A tyrosine on one helix of the target, a Gp37/Gp68 family phage protein from Alphaproteobacteria, lies where the framework, CDR2 and CDR3 of a starting nanobody meet.

Target: MAENSSIQWTDHTFNPWIGCTKISPACDNCYAELYDNRFSKQSRWGSKAARTRTKNWGYPKKWNAIAQHLGVRNKVFCASLADVFDNHPSIDRSWREDLWSLIRQTEHLDWLLLTKRPQNITKFLPHDWSEGYKNVWLGTTVENQTEYDRRVPVLSDIPAEKRFLSMEPLIGPVTLSKPEKINWIIVGGESGSSFRPINPQWVRHIRNQCKTNNIHFFFKQWSGRNQRALKGLGRELDGLIYDERP

Starting nanobody: QVQLQESGGGLVQAGGSLRLSCAASGNIFNFDLEGWYRQAPGKERELVASIILEEIINYADSVKGRFTISRDNAKNTVYLQMNSLKPEDTAVYYCAAVRYVDADDNFGDEGIYDYWGQGTQVTVSS

That tyrosine is Tyr35; numbering is sequential along each chain, with no antibody scheme. All structures and binding outcomes here are computed, not measured. Each mutant is compared with the parent, the best design so far.

Binder Arg99, in CDR3, grazes target His12 and Trp63. Is binding worse or better with Arg99Ser?

Prediction: Worse. The mutant cannot be placed reliably on the target, which the arginine's faint contacts do not explain.

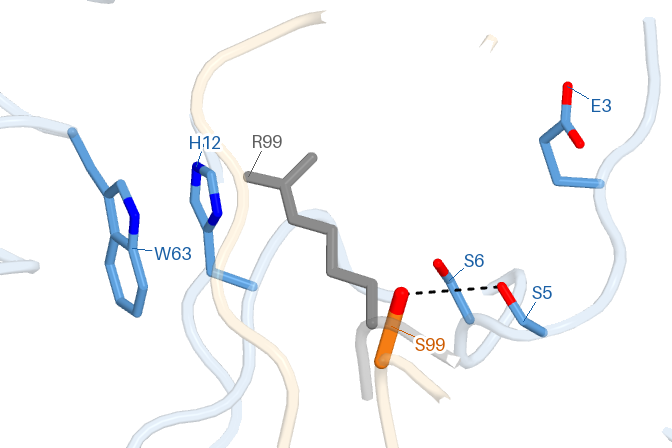
Arg99Ser near target His12 and Trp63, with the old side chain gray, the new one orange and target residues blue. Dashes in these pictures mark polar contacts in a single prediction; only those that persist from model to model count as bonds in the text.

In CDR3, Ala103 forms backbone hydrogen bonds with target Tyr31, Ala32 and Ser80, while Tyr115 brushes target Met1 and Ala2. Would Ala103Pro/Tyr115Asp make a poorer binder?

Prediction: Yes, a poorer one, with no dependable binding position. Proline lacks a backbone NH and could disrupt those bonds, though Asp115 may share the blame.

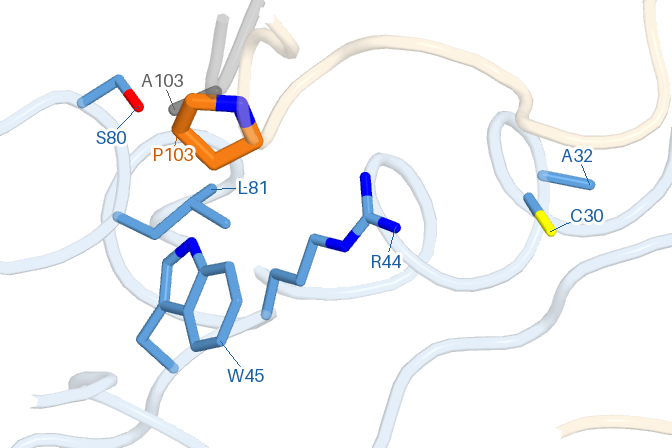
Ala103Pro near target Ala32, Ser80 and Leu81.

CDR3's Asp105 skims target Ser6, Tyr31 and Gln227. True or false: Asp105Gln would impair recognition.

Prediction: False; recognition improves greatly, and this becomes the parent. Gln105 only brushes target Ser6, Tyr31 and Ser191, while binder Asp109 gains contact with target Gln227. These small differences hardly explain the gain; removing a charge from an acidic loop may help.

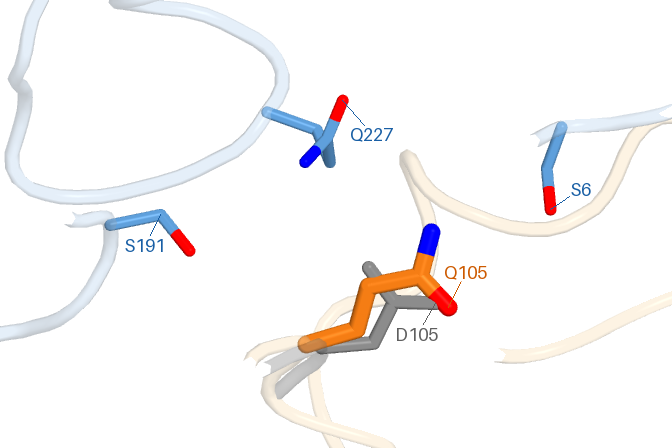
Asp105Gln beside target Ser6, Ser191 and Gln227.

Leu53, in CDR2, rests against target Asn15 and Ile18. In what direction, if any, would Leu53Val move binding?

Prediction: Sharply downward. Valine keeps Ile18 but loses Asn15, and binder Tyr100 leaves target Trp63. The shorter side chain probably fills this spot less well.

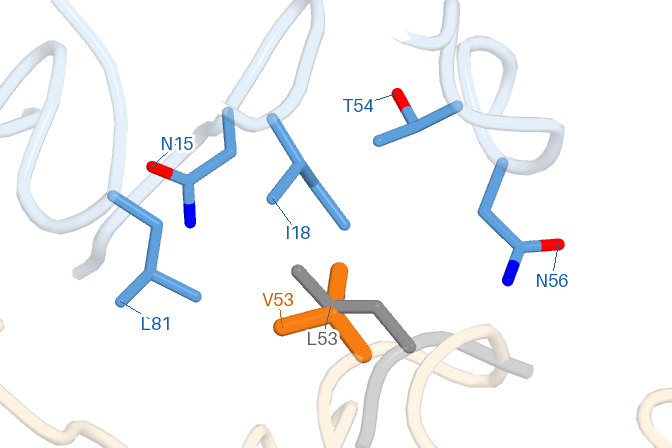
Leu53Val near target Asn15, Ile18 and Leu81.

CDR3's Tyr100 lies against target Ser5, His12, Thr13 and Trp63, hydrogen-bonding to His12 and, through its backbone, to Ser6. Would Tyr100Gly be preferred over the parent?

Prediction: Yes, it binds better and is carried forward. Glycine keeps only the Ser6 bond, but binder Arg99 now bonds to the backbone of target Asn4 and Asp11, and binder Ile28 reaches target Ile66. Removing the ring may let its neighbors settle closer.

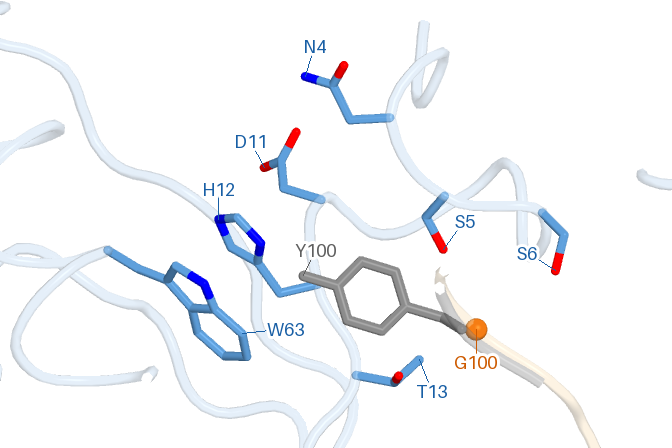
Tyr100Gly among target Ser6, Asp11, His12 and Trp63.

In CDR3, Phe107 presses against target Ala32 and Tyr35, and Tyr115 grazes target Glu3 and Asn4. What does Phe107Lys/Tyr115Asn do to affinity?

Prediction: Lowers it greatly. The binder shifts, and Lys107 forms a salt bridge with target Glu190 but sits near the like charge of target Arg196. Asn115 has no lasting contact, and binder Ser50 loses its bond to Tyr35. Lost aromatic packing is a plausible cause, though the changes are not separated.

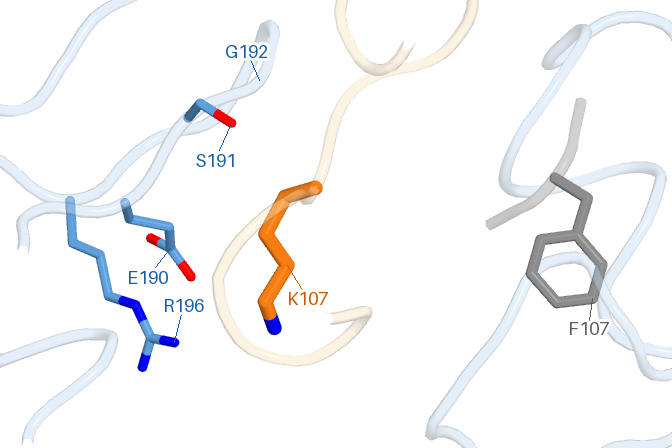
Phe107Lys near target Glu190, Ser191 and Arg196, with the old binder laid onto the new pose.

CDR1's Asn30 contacts target Tyr59 and Trp63, and the backbone of CDR3's Gly111 bonds to target Lys231. Is binding worse or better with Asn30Ile/Gly111Ser?

Prediction: Neither; it is about the same, and the parent stays. Ile30 adds target Asn56, and Ser111 trades Lys231 for the backbone of target Gln227 and Arg228. Losses in CDR2, including Glu55's salt bridge to target Arg44, may offset the gains.

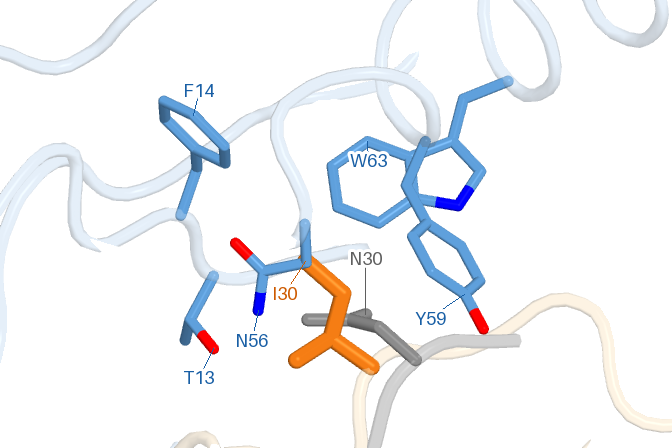
Asn30Ile beside target Asn56, Tyr59 and Trp63.

Binder Arg99 now hydrogen-bonds to target His12 and the backbone of target Asn4 and Asp11. Suppose Arg99Leu were present: would this be a poorer binder?

Prediction: Yes, a poorer one. Leucine merely grazes target Glu3, and binder Gly100 loses its bond to target Ser6. With serine also unfavorable, the position seems to need arginine's combination of reach and polarity.

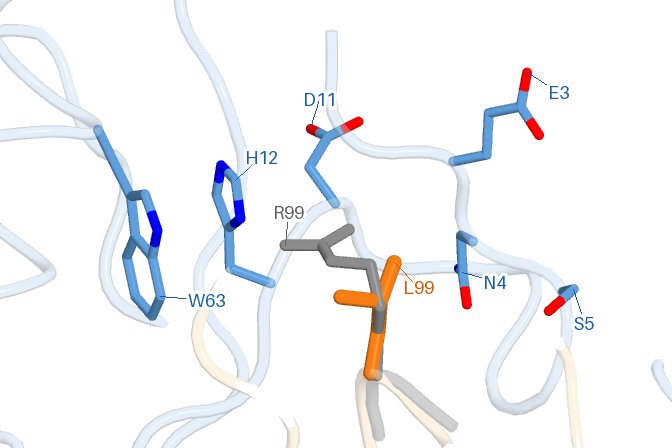
Arg99Leu near target Asn4, Asp11 and His12.

CDR3's Asp109 nestles against target Asn226 and Gln227, bonding to the latter's backbone. True or false: Asp109Tyr would impair recognition.

Prediction: True, severely. Tyrosine keeps only a glancing contact with Gln227, and binder Arg99 and Ala103 each lose a hydrogen bond. A compact acceptor probably suits this backbone better than a bulky ring.

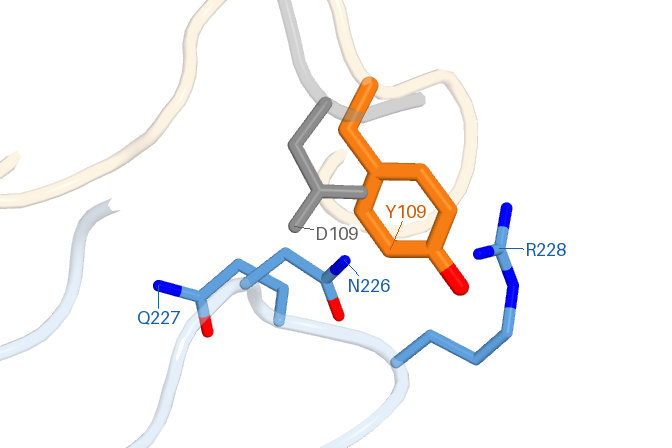
Asp109Tyr beside target Asn226, Gln227 and Arg228.

In CDR3, Asp102 brushes target Ile7, Phe77, Ser80 and Leu81, while Gly111 bonds to target Lys231. In what direction, if any, would Asp102Ser/Gly111Ser move binding?

Prediction: It stays roughly put, so neither change is kept. Ser102 remains in light contact, and Ser111 again engages target Gln227 and Arg228. Binder Glu55 loses target Arg44 and Ile56 leaves target Tyr35, so gains and losses may cancel.

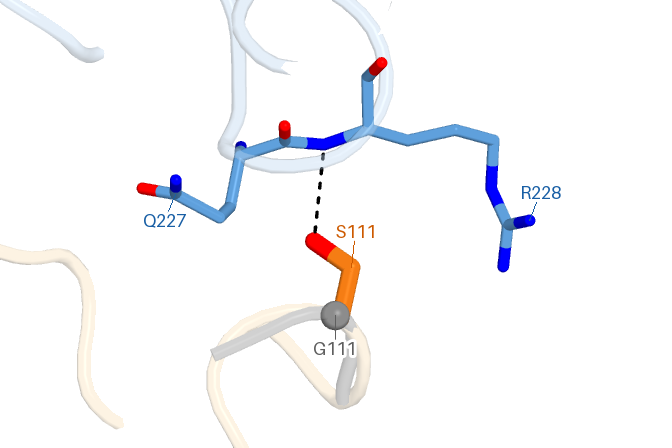
Gly111Ser beside target Gln227 and Arg228.

In CDR1, Asn30 lies against target Tyr59 and Trp63, and Asp32 hydrogen-bonds to target Thr13. Would Asn30Ile/Asp32Glu be preferred over the parent?

Prediction: Yes, it binds better and becomes the parent. Ile30 adds target Phe14 and Asn56, and Glu32 bonds to target Thr13, Asn15 and Ser80, although binder Arg99 and Ala103 give up some bonds. A hydrophobic side chain among aromatics and a longer carboxylate both make sense. Neither is tested alone, and Ile30 brought no net gain alongside Ser111.

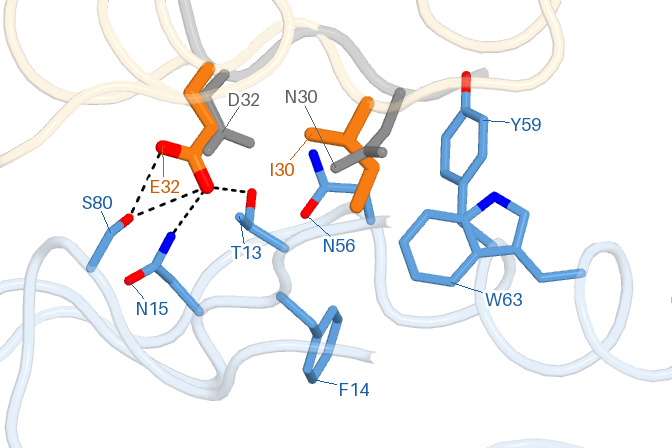
Asn30Ile/Asp32Glu among target Thr13, Phe14, Asn15, Tyr59, Trp63 and Ser80.

CDR1's Phe29 leans on target His12, and CDR2's Leu53 on target Asn15, Ile18 and Thr54. What does Phe29Ala/Leu53Val do to affinity?

Prediction: Lowers it steeply. Ala29 only skims target Trp63, Val53 contacts target Thr54 and Leu81 but neither Asn15 nor Ile18, and binder Ile30 loses target Phe14. Valine alone was already costly, so alanine's share is unknown.

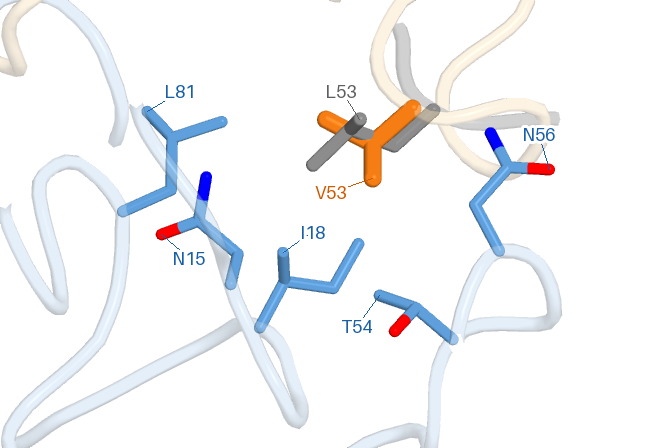
Leu53Val near target Asn15, Ile18, Thr54 and Leu81.

CDR3's Asp114 has only slight contact with target Ser6. Is binding worse or better with Asp114Glu?

Prediction: Neither; it is essentially unchanged, and the parent stays. Glu114 bonds to target Ser5 while binder Arg99 loses its bond to target Asp11, perhaps an even trade.

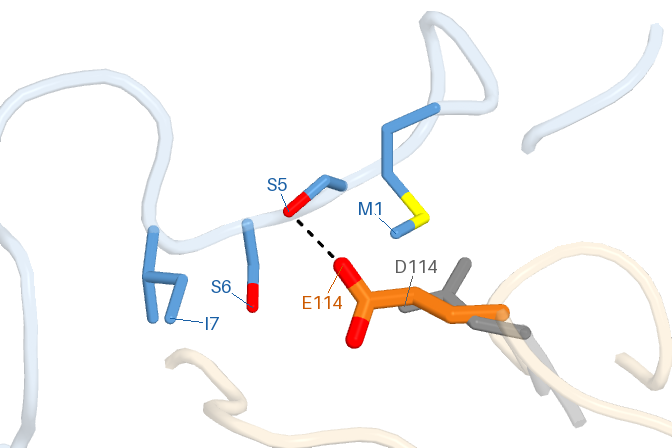
Asp114Glu near target Ser5 and Ser6.

CDR3's Asn106 sits against target Tyr31. Would Asn106Asp make a poorer binder?

Prediction: No, it is about as good as before and is not adopted. The similarly shaped aspartate keeps the Tyr31 contact, suggesting that charge matters little here.

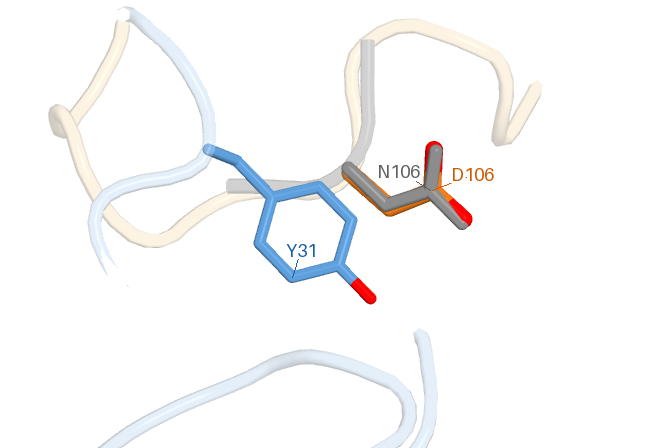
Asn106Asp against target Tyr31.

The best design carries Asn30Ile/Asp32Glu/Tyr100Gly/Asp105Gln. It has a confidently modelled interface and is predicted to bind far better than the start.

Its sequence: QVQLQESGGGLVQAGGSLRLSCAASGNIFIFELEGWYRQAPGKERELVASIILEEIINYADSVKGRFTISRDNAKNTVYLQMNSLKPEDTAVYYCAAVRGVDADQNFGDEGIYDYWGQGTQVTVSS

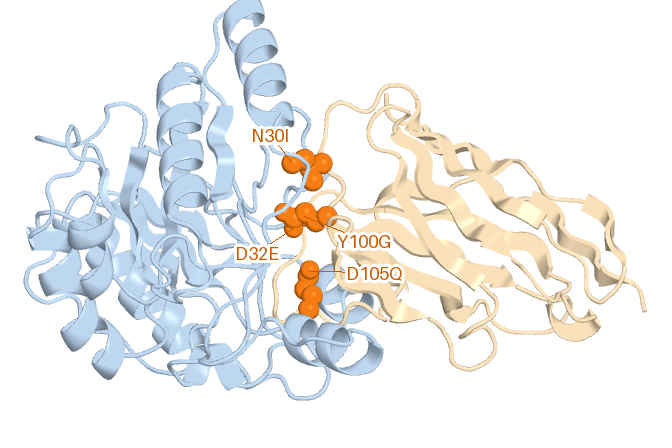
The whole final complex, target pale blue and binder pale orange, with side chains that differ from the start as orange spheres.

The predictions favor a binder that surrounds target Tyr35 with the aromatic Phe107, hydrophobic Ile56 and hydrogen bonds from Ser50 and Asn58, while Ala103's backbone pairs with target Tyr31 and Ala32. They favor leucine at binder position 53 against target Asn15 and Ile18, arginine at 99 toward target Asp11, and a compact aspartate at 109 against target Gln227. In CDR1 they favor, as a pair, hydrophobic Ile30 among the target's aromatics and Glu32 reaching its polar groups. Glycine is preferred to tyrosine at binder position 100, and neutral glutamine to aspartate at 105, while 106 and 114 tolerate conservative changes.

They argue against shortening Leu53, replacing Arg99 with serine or leucine, or putting tyrosine at 109. Proline at 103 and lysine at 107 are also suspect, though each appears only with a second change.